# Editing a minibinder against a single-stranded DNA-binding protein

The target was the single-stranded DNA-binding protein from Sphingomonadales.

Target sequence: MKNTVTLVGFVGNAPEIRNLPNGATVTSVWLATSRNWKDADGKRQSETEWHRVTCFNGIGKAVAEHVAKGTMIMVTGRLHYTRWTDSEGQVRHGCEIVAEQVDFLAKAKAKAETEPLLV

Starting binder sequence: SRERLIQKTLRVLRVLGVSERDVRRFERYLRQGDDRRPREILKDNLNPEEQDALMRLVERVNAMQ

The predicted pose of the binder on its target:
Amino acid sequence: MKNTVTLVGFVGNAPEIRNLPNGATVTSVWLATSRNWKDADGKRQSETEWHRVTCFNGIGKAVAEHVAKGTMIMVTGRLHYTRWTDSEGQVRHGCEIVAEQVDFLAKAKAKAETEPLLV
Amino acid sequence: SRERLIQKTLRVLRVLGVSERDVRRFERYLRQGDDRRPREILKDNLNPEEQDALMRLVERVNAMQ
Repeated sequence: MKNTVTLVGFVGNAPEIRNLPNGATVTSVWLATSRNWKDADGKRQSETEWHRVTCFNGIGKAVAEHVAKGTMIMVTGRLHYTRWTDSEGQVRHGCEIVAEQVDFLAKAKAKAETEPLLV
Repeated sequence: SRERLIQKTLRVLRVLGVSERDVRRFERYLRQGDDRRPREILKDNLNPEEQDALMRLVERVNAMQ
């Protein structure tokens, strides 16, 4: 049996960190991936998909320390489907990636901070 | 750990859908310490933002020589 997902993308938000009652920590990020193609008319098309990535304990602490919006990361983990009943009584379904490994590939590009001045 | 960074970079290219032919070409240039030709391969495969991120990995590999 196998449940594995690998994603490479850009982080869309600052990591959200929660401490659980049992002392464990959970860090969540949204990861954007894009696919690009040309349609039948030769026009360029793009599709961006958002993935919720959940990181526990040591992986979560490393993500919280090294990751910001715009960081490029590679996540290897497993699909986890969630189910809950909302405040209106509707059954809702979700999906998250539970990270087993995160590789920090590239930080967000610094904007103008270190550029030679034109003054 | 230069070798580990090289293997990580190649794995990223595969995940992004770069063909094995282009990955092998990229690896050759990367191991040679080439600082320009890797981007030519990326231009054929990736969008500009991905290209820039991958070239930062190339720069890190070249800095470890």

All structures and changes in binding described here were computed predictions, not laboratory measurements.

## Step 1: R56Q and L57M

Together, R56Q and L57M were predicted to strengthen binding greatly, and this design became the incumbent, the best so far. On binder helix 4, Gln56 kept the hydrogen bond that arginine had made to the backbone of target Lys107 and added contact with target Ala106. Met57 lay against target Leu105, as leucine had. The shorter glutamine and more flexible methionine may have fitted this stretch better, but their contributions could not be separated.

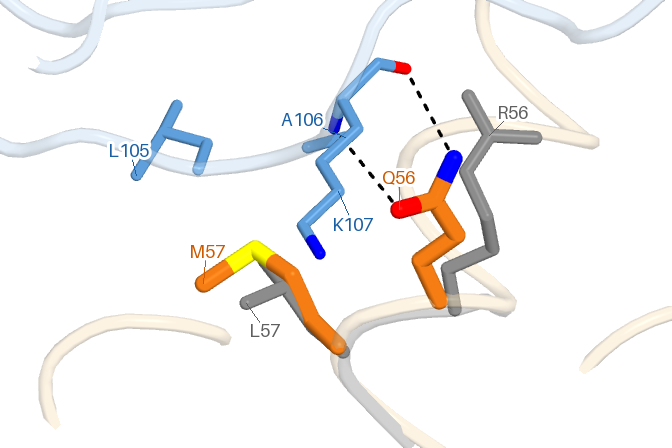
R56Q and L57M beside target Leu105, Ala106 and Lys107, with old side chains in gray, new ones in orange and target residues in blue. Only one of the repeated predictions is pictured each time, with dashes for its possible hydrogen bonds; only those that persist from model to model count as bonds in the text.

## Step 2: V15I and A53G

Predicted binding was stronger with V15I and A53G, and both were carried forward. On binder helix 1, Ile15 met target Thr6 and Val8, as valine had, with an extra carbon. On helix 4, Ala53 had rested against target Phe10 and Met72, whereas glycine only grazed Met72 and Ala106. Binder Arg11 lost its packing against target Met74. Isoleucine may have filled its site better, or glycine may have eased crowding, despite its usual cost to helix stability.

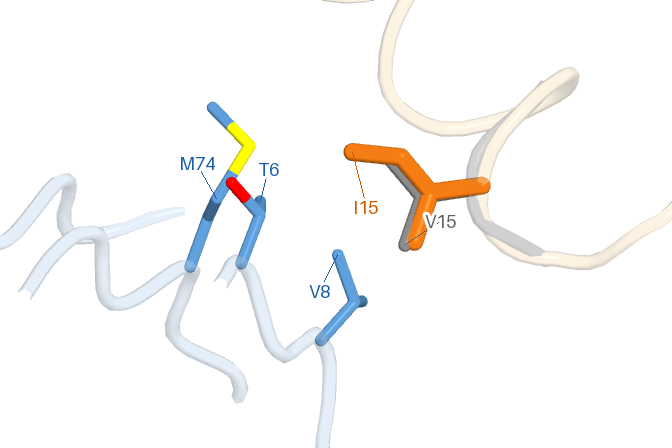
V15I with target Thr6, Val8 and Met74.

## Step 3: E50M and D52P

The helix 4 edits E50M and D52P weakened predicted binding and were dropped. Binder Met50 settled against target Phe10 and Met72, where glutamate had only brushed Phe10, but Pro52 lost aspartate's salt bridge to target Lys109. Elsewhere, binder Asn47 gained a hydrogen bond to target Asn36, and binder Ile15 left target Val8. The missing charge pair, or proline's disruption of helical hydrogen bonding, plausibly outweighed the gains.

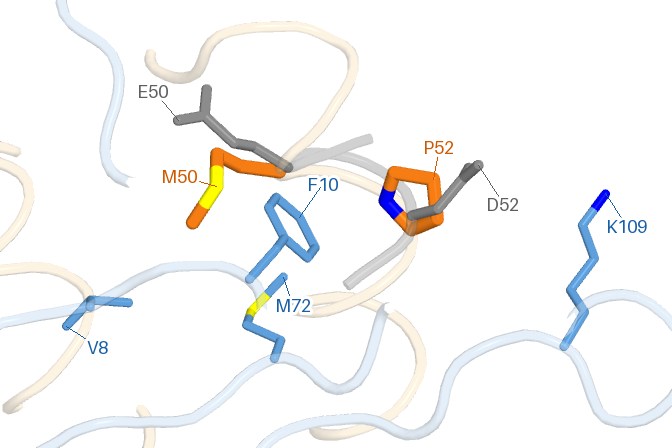
E50M and D52P with target Val8, Phe10, Met72 and Lys109.

## Step 4: E49R and L54I

E49R and L54I were predicted to strengthen binding, giving a new incumbent. On binder helix 4, Arg49 leaned on target Phe10 just as glutamate had, while Ile54 made lighter contact with target Met72 than leucine. These contacts alone did not explain the gain. One possibility is that arginine's flat, positively charged tip suited the aromatic ring better than a carboxylate did.

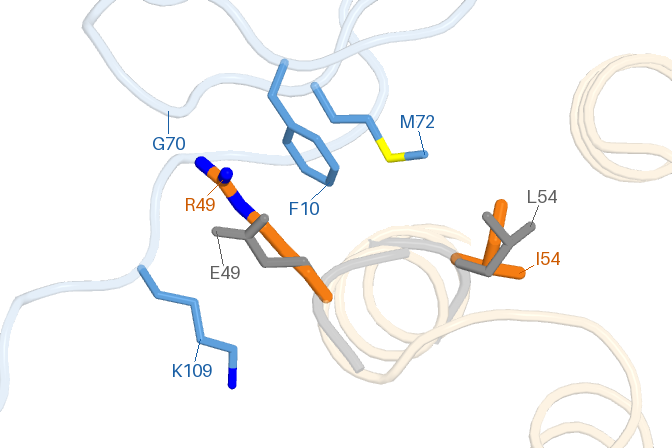
E49R and L54I with target Phe10, Gly70, Met72 and Lys109.

## Step 5: I15R and N62R

With I15R and N62R, predicted binding was much weaker, so the incumbent stood. Binder Arg15 still reached target Thr6 and Val8, and position 62 on helix 4 had no stable target contact before or after. The salt bridge from binder Asp52 to target Lys109 disappeared. A likely cost was placing a charge, which prefers water, where a nonpolar side chain had been.

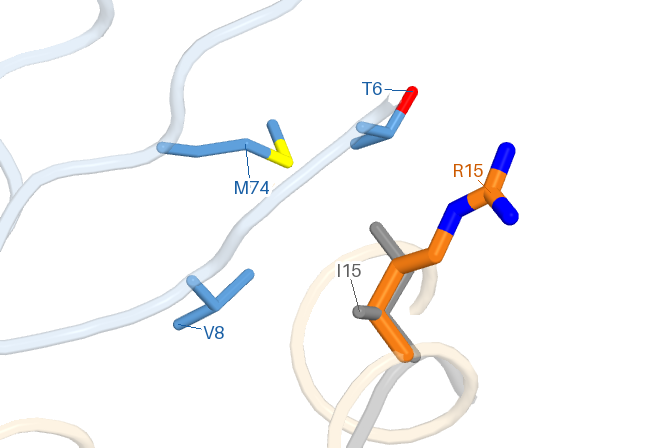
I15R beside target Thr6, Val8 and Met74.

## Step 6: G53V and Q56E

G53V and Q56E sharply weakened predicted binding, and neither was kept. Binder Val53 pressed against target Phe10, Met72, Leu105 and Ala106, while Glu56 preserved glutamine's contacts. Binder Leu16 reached target Met72 and binder Arg49 hydrogen-bonded to the backbone of target Gly70, but binder Val12 lost target Val8. More contact need not mean a better fit: valine may have wedged the helix out of place, although the new charge at 56 could also have mattered.

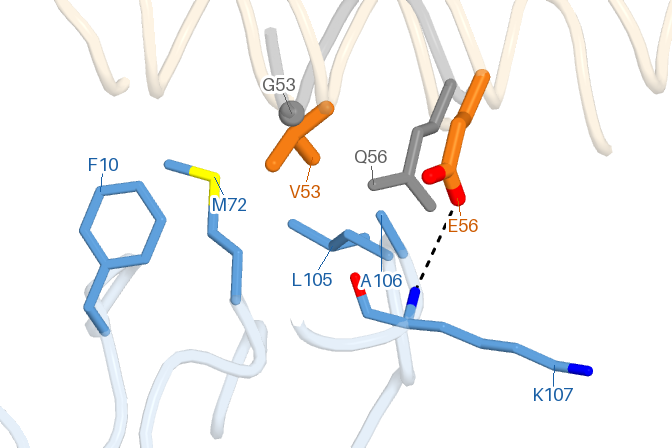
G53V and Q56E with target Phe10, Met72, Leu105, Ala106 and Lys107.

## Step 7: E40K and G53A

Combining E40K with G53A gave weaker predicted binding and left the incumbent in place. Binder position 40, on helix 3, had no lasting target contact in either form. Ala53 regained target Phe10 and Met72, binder Lys8 picked up target Leu105, and binder Val12 again lost target Val8. The resemblance to step 6 suggested that even a methyl group at 53 shifted the fit, though an effect of E40K remained possible.

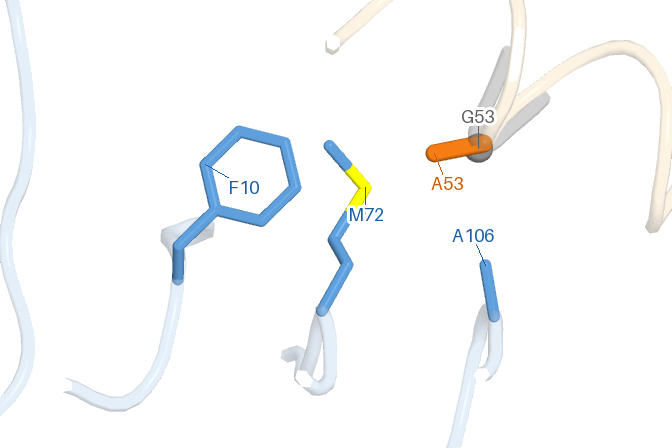
G53A near target Phe10, Met72 and Ala106.

## Step 8: I15V and R60M

I15V and R60M were predicted to weaken binding and were set aside. Binder Val15 retained target Thr6 and Val8, and binder Arg11 recovered contact with target Met74. On helix 4, Arg60 had donated a hydrogen bond to the backbone of target Leu105; methionine's side chain cannot, and it only skimmed that residue. Either the lost bond or the smaller side chain at 15 could account for the decline.

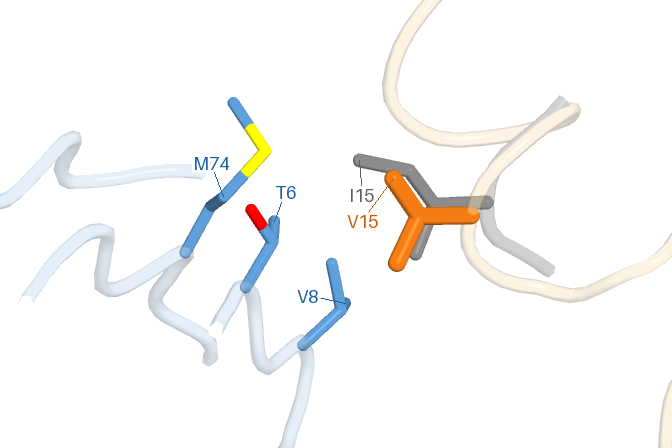
I15V with target Thr6, Val8 and Met74.

## Step 9: L16F and E50W

Predicted binding became far weaker with L16F and E50W, and the incumbent remained. On binder helix 1, Phe16 kept leucine's contact with target Val8. Trp50 spread beyond glutamate's partner, target Phe10, to Val8, Gly9, Ser34 and Met72. Binder Lys8 gained target Leu105, but binder Val12 lost target Met74 and binder Asp52 lost its salt bridge. The two bulky rings may have been accommodated only at their neighbors' expense.

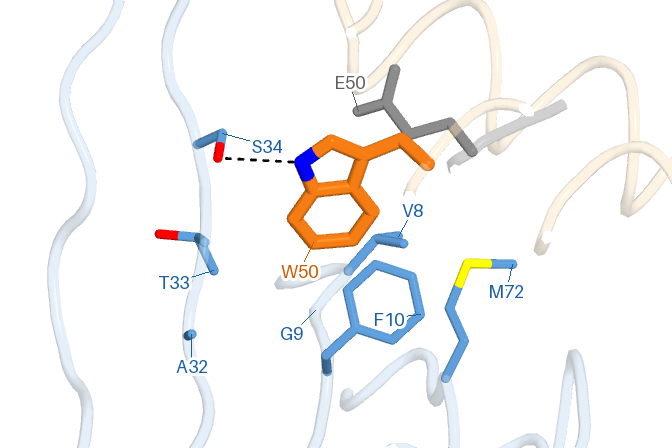
E50W among target residues including Val8, Gly9, Phe10, Ser34 and Met72.

## Step 10: T9I and R25E

T9I and R25E left predicted binding essentially unchanged and were not adopted. Neither binder position, 9 on helix 1 or 25 on helix 2, engaged the target consistently before or after. That probably explains why even a charge reversal made so little difference.

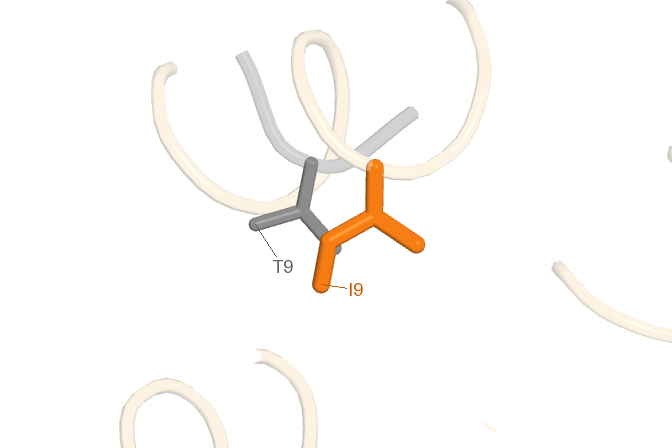
T9I on the binder, with no target residue near enough to be drawn.

## Step 11: R11E and D52I

R11E and D52I were predicted to weaken binding greatly, so both were discarded. On binder helix 1, Arg11 had lightly touched target Thr6, Met74 and Thr76; glutamate lay against Met74, which also gained binder Ile15 and lost binder Val12. Ile52 still contacted target Lys109 but could not form aspartate's salt bridge. Contact alone may have been a poor substitute for charge pairing, and the charge reversal at 11 may have carried its own cost.

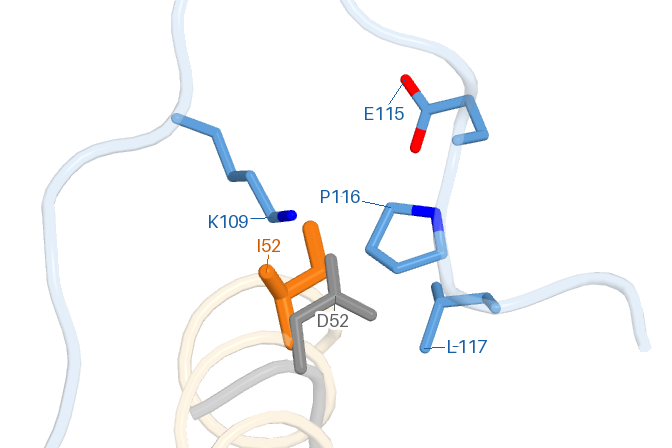
D52I with target Lys109, Glu115, Pro116 and Leu117.

## Step 12: E50L and G53L

After E50L and G53L, predicted binding was much weaker, and the incumbent was retained. Binder Glu50 had contacted target Phe10, with Gly53 just reaching target Met72, Leu105 and Ala106. The edited binder could not be placed reliably, leaving no new contacts to interpret. Crowding by leucine at 53 would agree with steps 6 and 7, but this was only an inference.

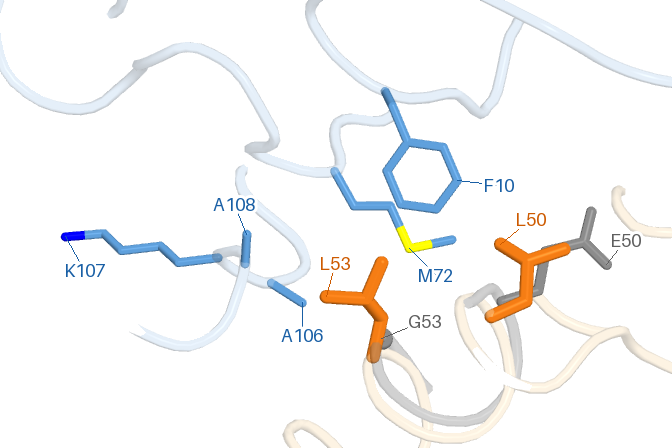
G53L and E50L with target Phe10, Met72, Ala106, Lys107 and Ala108.

## Step 13: R49E and R60Q

R49E and R60Q weakened predicted binding and were not carried forward. Binder Glu49 stayed against target Phe10, while Gln60 lost the backbone hydrogen bond to target Leu105 and kept only a glancing contact. Glutamine can donate hydrogen bonds but was perhaps too short here. The result echoed steps 4 and 8 without showing which arginine mattered more.

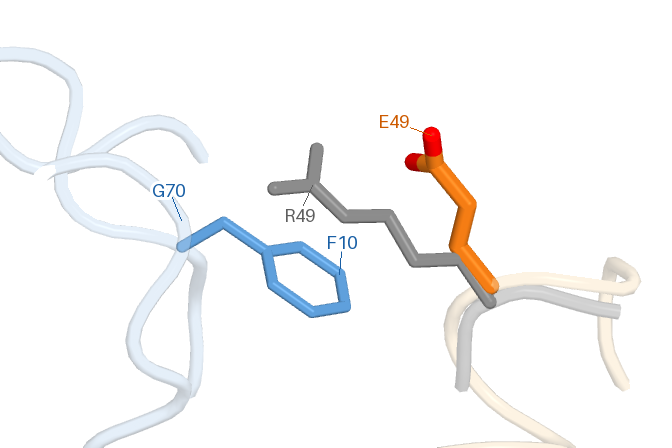
R49E beside target Phe10 and Gly70.

## Step 14: R11E and E50M

Pairing R11E with E50M made predicted binding far weaker, so the incumbent held. Binder Glu11 kept only a faint contact with target Met74, and Met50 added target Met72 to Phe10. Binder Lys8 and Ile15 both gained target Met74, while Ile15 lost target Val8, as in step 3. Both designs containing R11E suffered large predicted losses, casting suspicion on that edit, although it was never tested alone.

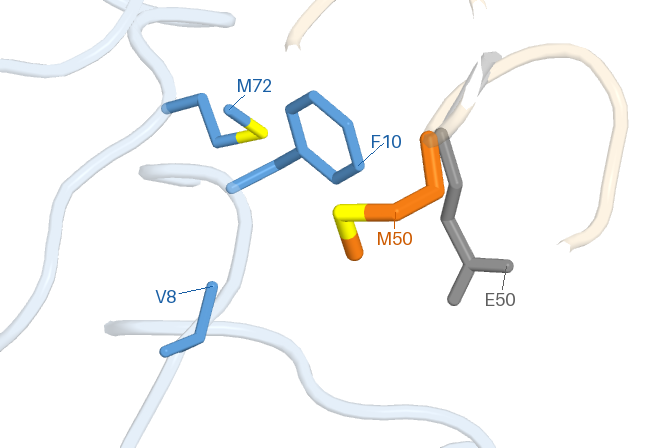
E50M with target Val8, Phe10 and Met72.

## Step 15: L16M and E50Q

Predicted binding stayed about the same with L16M and E50Q, and the incumbent was kept. Binder Met16 held on to target Val8 and also reached Met72. Gln50 traded contact with target Phe10 for a hydrogen bond to target Asn36. These similarly sized replacements may each have been tolerated, or their effects may have cancelled.

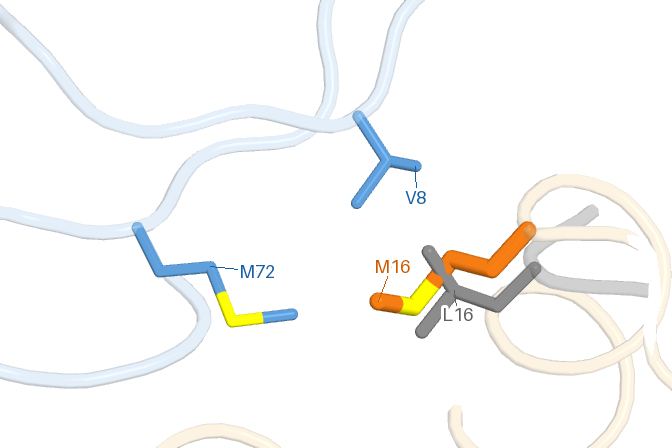
L16M near target Val8 and Met72.

## Step 16: E40K and R49M

E40K and R49M were predicted to weaken binding, and neither was retained. Binder position 40 again made no persistent target contact, and Met49 took arginine's place against target Phe10. The result fitted a preference for a positive charge beside that ring, since designs with glutamate there also fared worse. However, E40K was present both here and in step 7, and could have contributed to both declines.

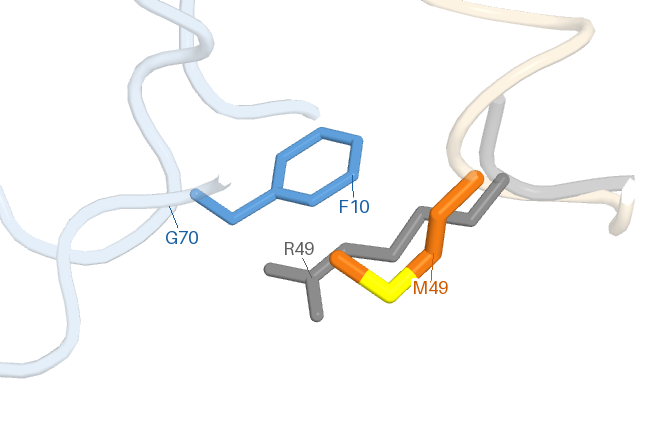
R49M with target Phe10 and Gly70.

## The best design and what the target wants

The best design was the incumbent from step 4, carrying V15I, E49R, A53G, L54I, R56Q and L57M. Its predicted binding was far stronger than that of the starting binder, and its interface was modelled with confidence.

Final binder sequence: SRERLIQKTLRVLRILGVSERDVRRFERYLRQGDDRRPREILKDNLNPREQDGIMQMVERVNAMQ

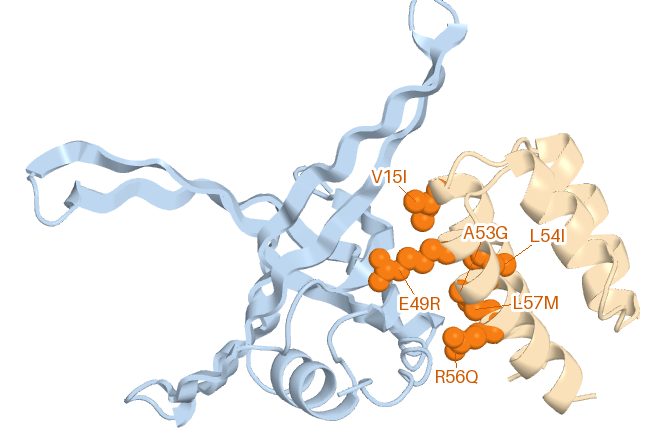
The final complex, with the target in pale blue, the binder in pale orange and side chains that differ from the start as orange spheres.

The predictions favored a binder that covered the target's largely nonpolar strands with modestly sized side chains. On helix 1, Val12, Ile15 and Leu16 together covered target Thr6, Val8, Met74 and Leu105. On helix 4, Met57 met target Leu105, Arg49 and Glu50 lay against target Phe10, and designs fared best with glycine at 53. Polar contacts completed the interface: binder Lys8 and Asp52 paired with target Asp103 and Lys109, while binder Gln56 and Arg60 hydrogen-bonded to the backbone of target Lys107 and Leu105, respectively.

Because edits came in pairs, preferences at single positions remain inferences. Within that limit, the predictions favored keeping the binder's arginines at 49 and 60 and its aspartate at 52. They argued against a charge at 15, an acid at 11, large aromatic rings at 16 and 50 together, and added bulk at 53, even where those edits brought new contacts.